Designing an antibody against a Sel1 repeat protein

The binder covers a helical surface of a Sel1 repeat family protein from Arundo donax, where acidic side chains lie beside a hydrophobic patch. All structures and binding effects here are computed, not measured.

Target: MYNISLCYNFGEGLAHDPVRAKKWLQLAADCGHKKALYECGIKLCAAGDKVKSLTYLELATRRGETAAAHMRDVIIESLSVANAQRALSDADKWKPRALHPRR

Starting antibody Fv: VH: EVQLLESGGGLVQPGGSLRLSCAASGFDFGSYSINWVRQAPGKGLEWVSSISGRYGTTYYADSLKGRFTISRDNSKNTLYLQMNSLRAEDTAVYYCARLGSTKNAIWGQGTLVTVSS VL: QSVLTQPPSASGTPGQRVTISCTGTSSYIEIILGVSWYQQLPGTAPKLLIYGNDKLASGVPNRFSGSKSGTSASLAISGLRSEDFADYYCGTEWGLRPAYVFGGGTRLEIK

Numbering is sequential along each chain. Replacements are in the antibody, and the residues they contact are the target's. Each mutant is built on the running best and compared with it.

What follows from heavy-chain p.Tyr55Glu and p.Ser101Asn, when Tyr55 in CDR-H2 rests against Arg72 and Ser101 has no steady partner? Prediction: neutral, so the start stays. Glu55 forms a salt bridge with Arg72, but the pose shifts and heavy-chain Ser33 loses its bonds to Glu77, perhaps cancelling the gain.

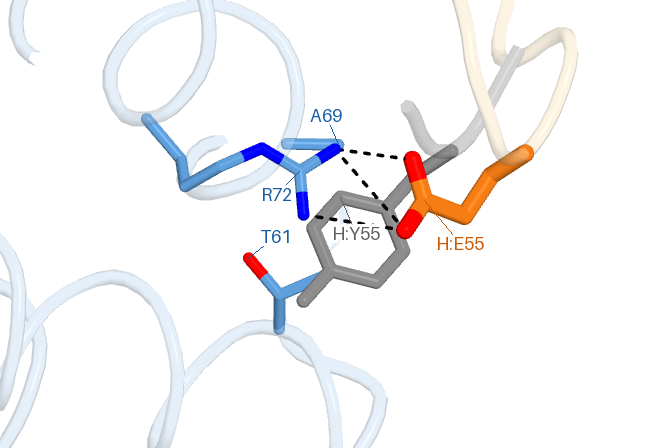
Heavy-chain p.Tyr55Glu near Thr61, Ala69 and Arg72, with the old side chain gray, the new orange and the target blue. These views use one predicted model apiece and draw its polar contacts as dashes; the description keeps to bonds found in a majority of the models.

How do heavy-chain p.Ser31Leu and p.Ser52Thr fare, given that Ser31 grazes Glu77 and Ser52 hydrogen-bonds to Asp73? Prediction: binding is unchanged, and neither is kept. Threonine retains the hydroxyl and its bond, while leucine finds nothing new.

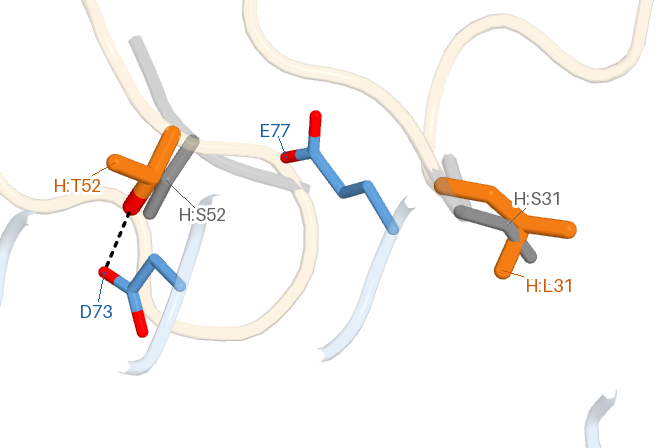
Heavy-chain p.Ser52Thr and p.Ser31Leu with Asp73 and Glu77.

Heavy-chain Ser101 is unengaged, and light-chain Glu93 in CDR-L3 lies against Val74. What do p.Ser101Gly and p.Glu93Asp do there? Prediction: binding is improved, making this the running best. Gly101 makes no steady contact, while the shorter Asp93 keeps Val74 and adds a possibly helpful hydrogen bond to His70.

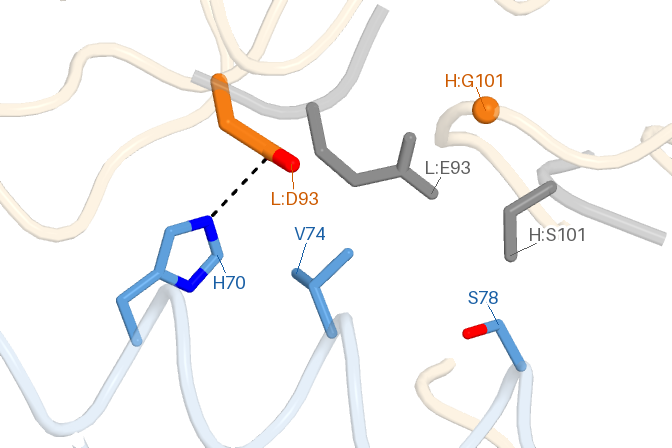
Light-chain p.Glu93Asp and heavy-chain p.Ser101Gly with His70, Val74 and Ser78.

What about heavy-chain p.Tyr55Ser and p.Thr57Ser with light-chain p.Asp93Thr? The old residues meet Arg72, Asp73, and His70 and Val74, respectively. Prediction: deleterious, and the mutant is dropped. All three contacts fade and heavy-chain Tyr59 also releases Asp73, so the cost may be shared.

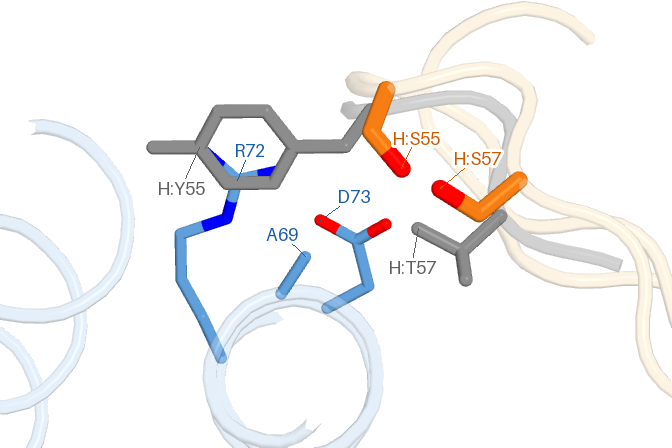
Heavy-chain p.Tyr55Ser and p.Thr57Ser near Ala69, Arg72 and Asp73.

Suppose heavy-chain p.Ser52Thr, at the Asp73 contact, joins light-chain p.Ile29Phe and p.Pro98Gly. Ile29 has no stable partner and Pro98 leans on His70; what results? Prediction: binding is reduced, with no reliable pose, and the mutant is discarded. Thr52 is tolerated earlier, so suspicion falls on the light chain, perhaps on a loop loosened by glycine.

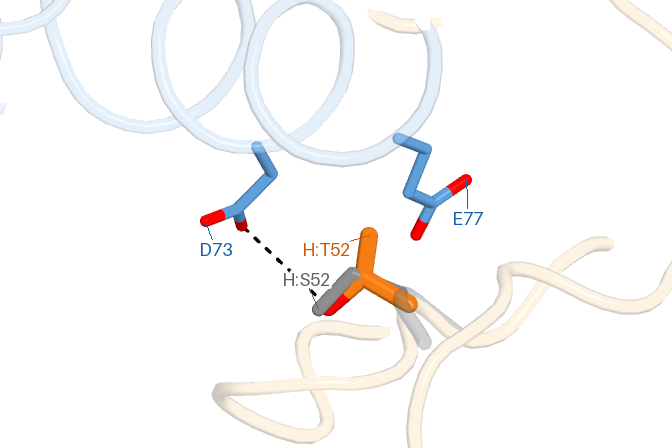
Heavy-chain p.Ser52Thr with Asp73 and Glu77.

What happens with heavy-chain p.Thr102Arg, at an unengaged CDR-H3 position, and light-chain p.Leu96Arg, where leucine brushes Tyr38? Prediction: beneficial, and both are carried forward. Arg102 forms a salt bridge with Glu77 and Arg96 another with Glu39. Long cationic side chains plausibly suit these acids, though their contributions cannot be separated.

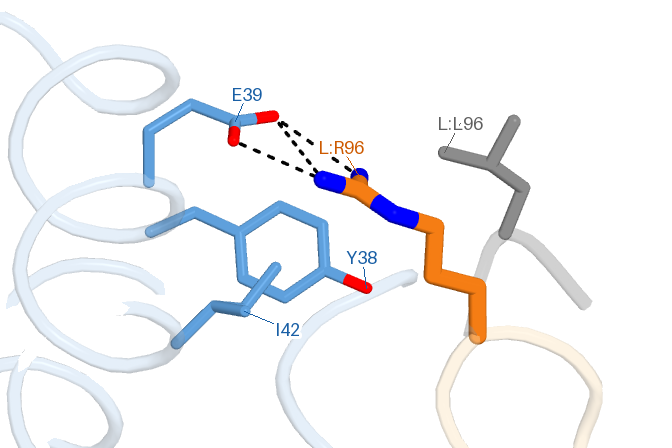
Light-chain p.Leu96Arg with Tyr38, Glu39 and Ile42.

How does the antibody take heavy-chain p.Phe29Leu and p.Arg54Tyr with light-chain p.Leu33Phe? Phe29 lacks a partner, Arg54 lies on Ile76, and Leu33 covers Met71, Val74 and Ile75. Prediction: no appreciable change, so the running best stands. Tyr54 adds Leu88 and Phe33 adds Cys45, yet the extra packing brings no net gain.

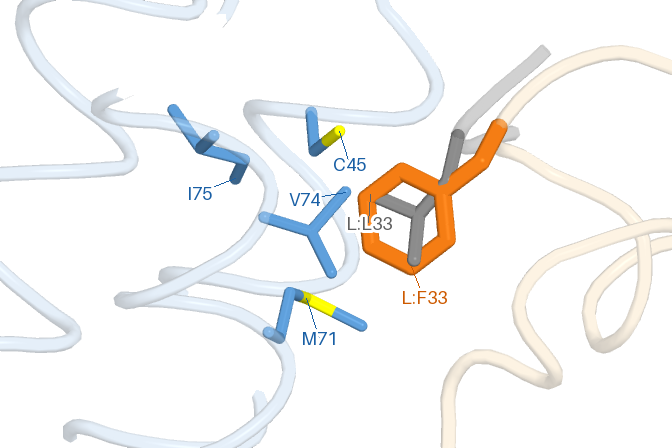
Light-chain p.Leu33Phe with Cys45, Met71, Val74 and Ile75.

Heavy-chain Tyr32 skims Glu77, and the Gly53 backbone hydrogen-bonds to it. Where do p.Tyr32Arg and p.Gly53Leu lead? Prediction: strongly deleterious; neither is retained. Arg32 makes no salt bridge and Leu53 loses the backbone bond, suggesting that this close approach leaves little room for a side chain.

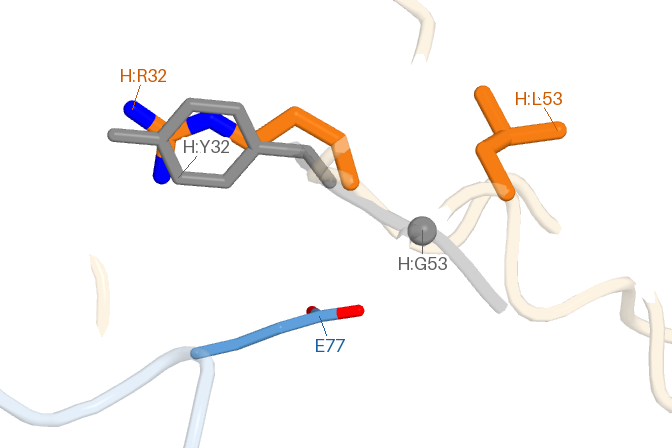
Heavy-chain p.Tyr32Arg and p.Gly53Leu with Glu77.

What if heavy-chain p.Arg54Tyr and light-chain p.Leu33Phe return, at the same hydrophobic contacts, with light-chain p.Gly95Leu, where glycine just reaches His70 and Met71? Prediction: binding is improved, and all three enter the running best. Tyr54 spans Ile76 and Leu88, Phe33 keeps only Val74, and Leu95 settles against Met71. Leu95 may make the difference, although the earlier neutral mutant also carries heavy-chain p.Phe29Leu.

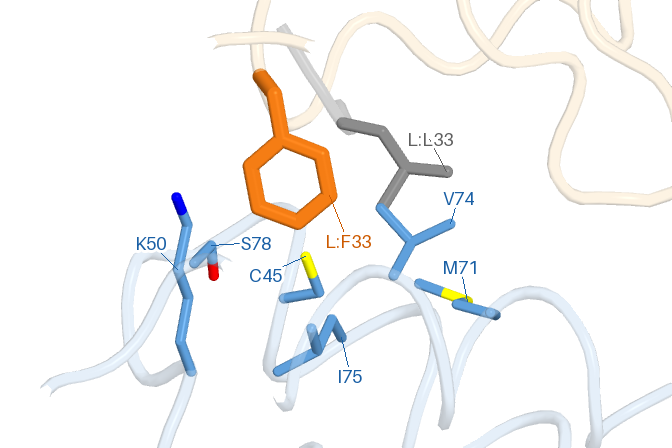
Light-chain p.Leu33Phe near Met71, Val74 and Ile75.

What comes of light-chain p.Gly34Asp, p.Asn53Asp and p.Ala99Glu, when only Ala99 touches the target, lightly, at His70? Prediction: beneficial, giving a new running best. None of the acids makes a firm contact. Light-chain Ile31 gains Ile42 and Met71 while Phe33 and Leu95 lose packing, so the effect may be indirect.

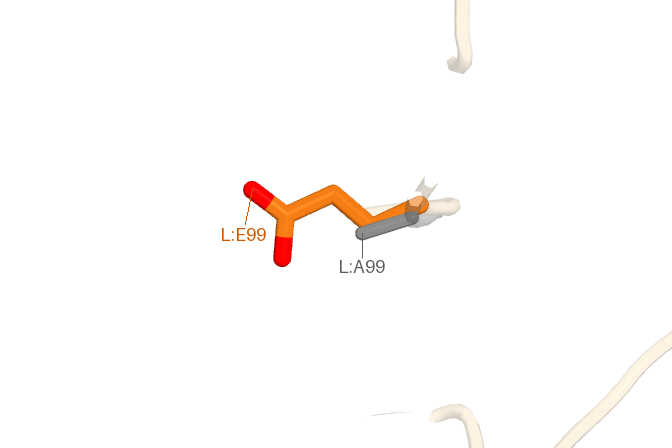
Light-chain p.Ala99Glu, with no target residue close enough to draw.

Consider heavy-chain p.Ile34Met and p.Tyr55Ser with light-chain p.Ile31Glu. Ile34 is unengaged, Tyr55 now meets Glu58, Arg72 and Ile76, and Ile31 meets Ile42, Cys45 and Met71. How does binding respond? Prediction: it is essentially unchanged, and the mutant is set aside. Glu31 disengages, but in a shifted pose Ser55 bonds to Asp73 and heavy-chain Tyr54 takes over Arg72, possibly compensating.

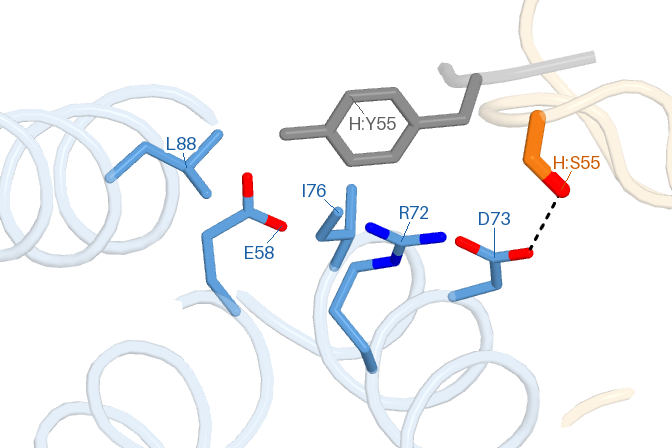
Heavy-chain p.Tyr55Ser near Glu58, Arg72, Asp73 and Ile76.

Heavy-chain Ser52 bonds to Asp73, while light-chain Trp94 now spreads over Cys45, Lys50, Met71, Val74, Ile75 and Ser78. What is the effect of p.Ser52Asn and p.Trp94Phe? Prediction: binding is greatly reduced, and both are rejected. Asn52 bonds to the Asp73 backbone, but Phe94 only grazes His70 and Met71. Losing the broad indole contact probably matters.

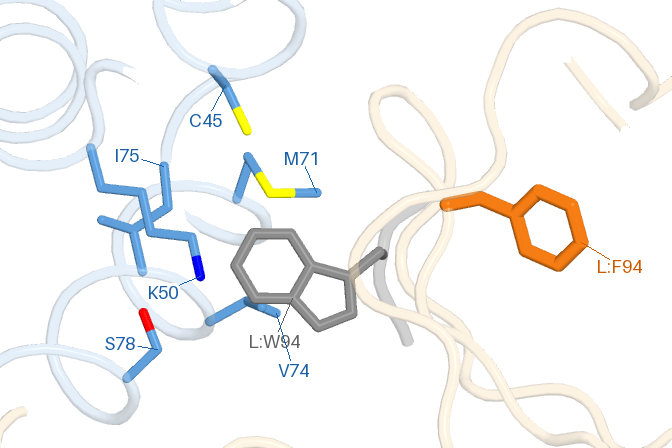
Light-chain p.Trp94Phe near Cys45, Lys50, Met71, Val74 and Ile75.

And heavy-chain p.Thr57Asn with light-chain p.Glu30Gly and p.Trp94Ser? Thr57 bonds to Arg72 and Asp73, Glu30 has no partner, and Trp94 covers the hydrophobic patch. Prediction: deleterious, leaving the running best in place. Asn57 holds only Asp73, and Ser94 vacates the patch. The penalty is milder than for the Phe94 mutant, so side-chain size alone cannot explain it.

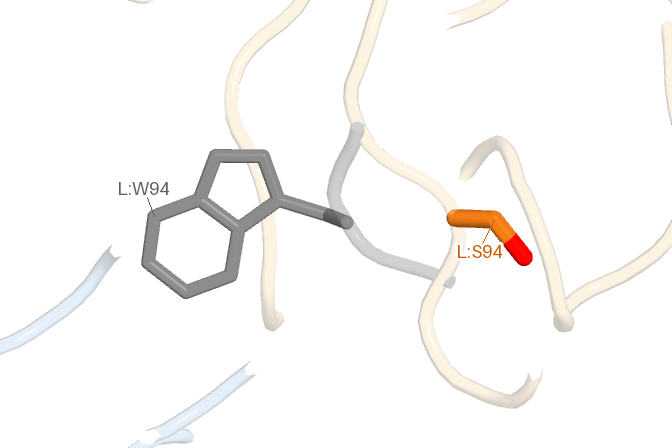
Light-chain p.Trp94Ser, with no target residue near enough to show.

What do heavy-chain p.Thr57Tyr and light-chain p.Arg96Tyr bring, where Thr57 holds Arg72 and Asp73, and Arg96 holds Glu39 and Ile42? Prediction: a large loss of binding, so neither stays. Tyr96 keeps Ile42 but cannot form the salt bridge. Tyr57 moves to Thr66 and Ala69, its bulk perhaps driving the pose shift that breaks heavy-chain Ser33's bonds to Glu77.

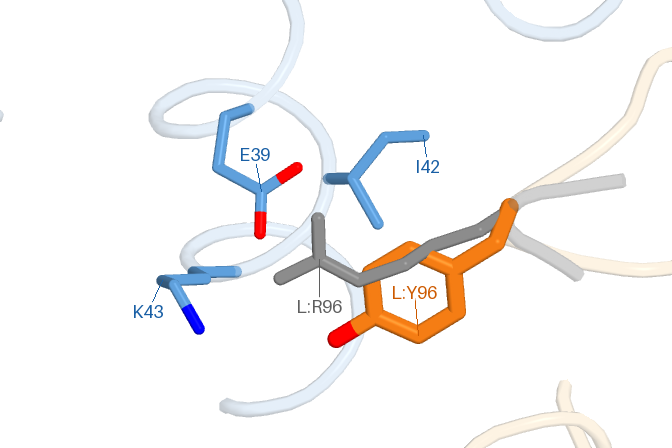
Light-chain p.Arg96Tyr with Glu39, Ile42 and Lys43.

Light-chain Ile31 sits on the hydrophobic patch, the Leu95 backbone bonds to His70, and Arg96 pairs with Glu39. How do p.Ile31Pro, p.Leu95Asp and p.Arg96His fare? Prediction: strongly deleterious, and the mutant is abandoned. Pro31 and His96 disengage, Asp95 bonds through its backbone to Tyr38 instead, and light-chain Trp94 loses Cys45 and Lys50. Both loops seem disturbed.

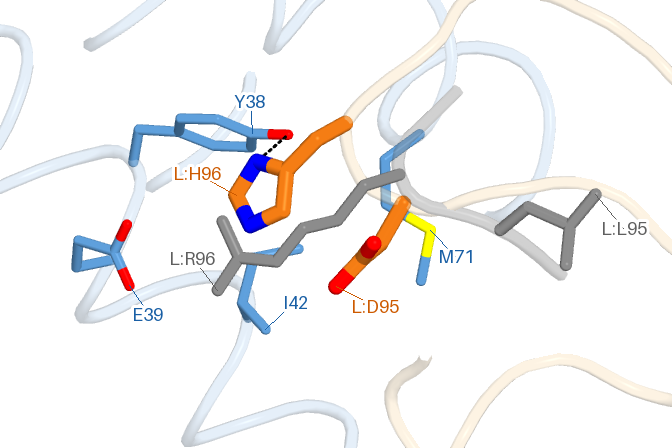
Light-chain p.Arg96His and p.Leu95Asp with Tyr38, Glu39, Ile42 and Met71.

What follows heavy-chain p.Tyr55Lys and p.Tyr59Asn with light-chain p.Glu99Asp? Tyr55 meets Glu58, Arg72 and Ile76, Tyr59 bonds to Ala69, His70 and Asp73, and Glu99 brushes His70. Prediction: binding is reduced, and nothing is kept. The pose shifts and none of the new residues holds firmly. Because position 55 tolerates change in other mutants, losing Tyr59 is the likelier cause.

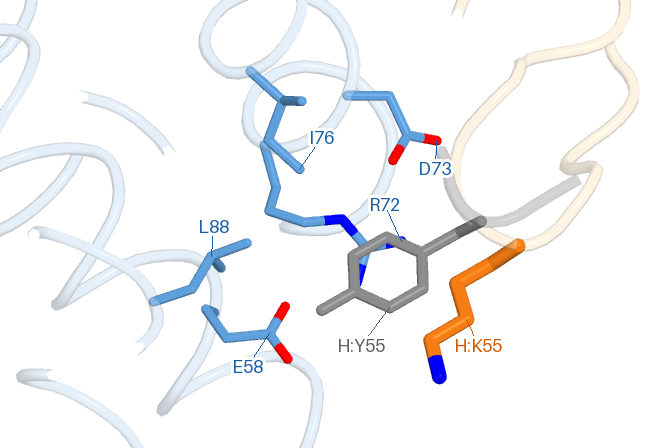
Heavy-chain p.Tyr55Lys near Glu58, Arg72, Asp73 and Ile76.

What about heavy-chain p.Tyr32Val, at the faint Glu77 contact, with light-chain p.Ile31Pro, where isoleucine meets Ile42, Cys45 and Met71? Prediction: binding falls sharply, and the pair is dropped. Val32 still grazes Glu77, Pro31 disengages, and light-chain Trp94 again loses Cys45 and Lys50. Since the Glu31 mutant is neutral, proline may be distorting the loop beyond simply removing a contact.

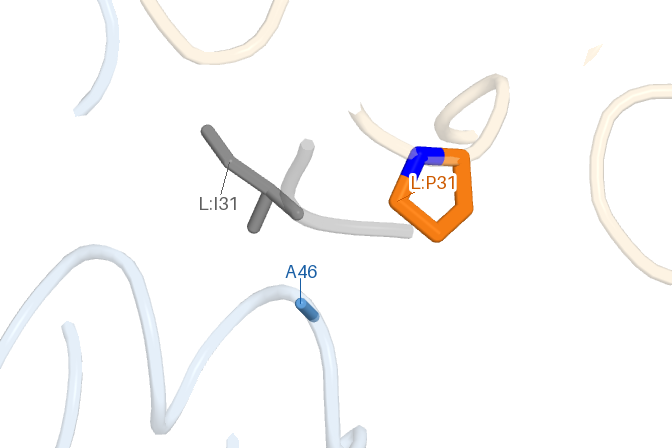
Light-chain p.Ile31Pro with Ala46.

How do heavy-chain p.Tyr59Lys and light-chain p.Ile32Leu and p.Glu99Ser compare? Tyr59 bonds to Ala69, His70 and Asp73, Ile32 rests on Ala46, and Glu99 skims His70. Prediction: deleterious, so the running best remains. Leu32 leaves Ala46, and Lys59 lies against His70 without tyrosine's hydrogen bonds, a plausible source of the loss.

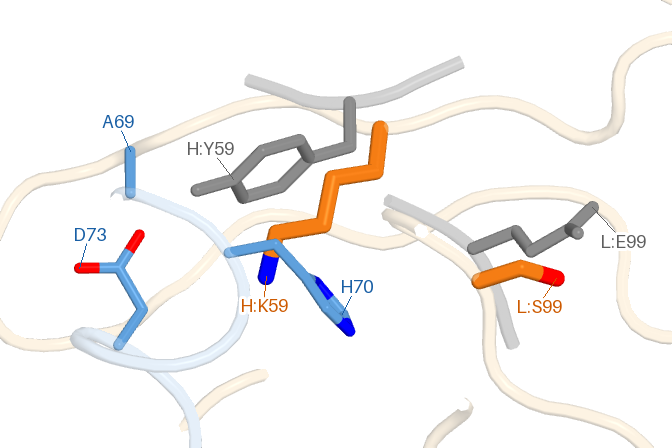
Heavy-chain p.Tyr59Lys and light-chain p.Glu99Ser near Ala69, His70 and Asp73.

The best design, predicted to bind far better than the start, carries heavy-chain p.Arg54Tyr, p.Ser101Gly and p.Thr102Arg, and light-chain p.Leu33Phe, p.Gly34Asp, p.Asn53Asp, p.Glu93Asp, p.Gly95Leu, p.Leu96Arg and p.Ala99Glu.

Final design: VH: EVQLLESGGGLVQPGGSLRLSCAASGFDFGSYSINWVRQAPGKGLEWVSSISGYYGTTYYADSLKGRFTISRDNSKNTLYLQMNSLRAEDTAVYYCARLGGRKNAIWGQGTLVTVSS VL: QSVLTQPPSASGTPGQRVTISCTGTSSYIEIIFDVSWYQQLPGTAPKLLIYGDDKLASGVPNRFSGSKSGTSASLAISGLRSEDFADYYCGTDWLRRPEYVFGGGTRLEIK

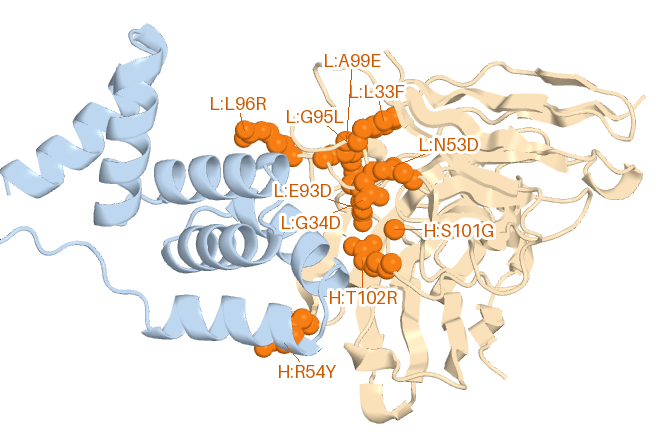
The final complex, target pale blue and binder pale orange, with changed side chains as orange spheres.

The predictions favor a heavy chain that offers hydrogen bonds to the target's acids: Ser33 and the Gly53 backbone for Glu77, and the hydroxyls of Ser52, Thr57 and Tyr59 for Asp73. Heavy-chain Tyr54 covers Ile76 and Leu88, while position 55 is more permissive. In the light chain, they favor Trp94 across the patch around Met71, Val74 and Ile75, a CDR-L3 backbone that bonds to His70, and Arg96 opposite Glu39. With the caution that replacements always come in groups, they argue against bulk at heavy-chain 53 and 57, losing heavy-chain Tyr59, proline at light-chain 31, a smaller residue at light-chain 94, and removing the positive charge at light-chain 96.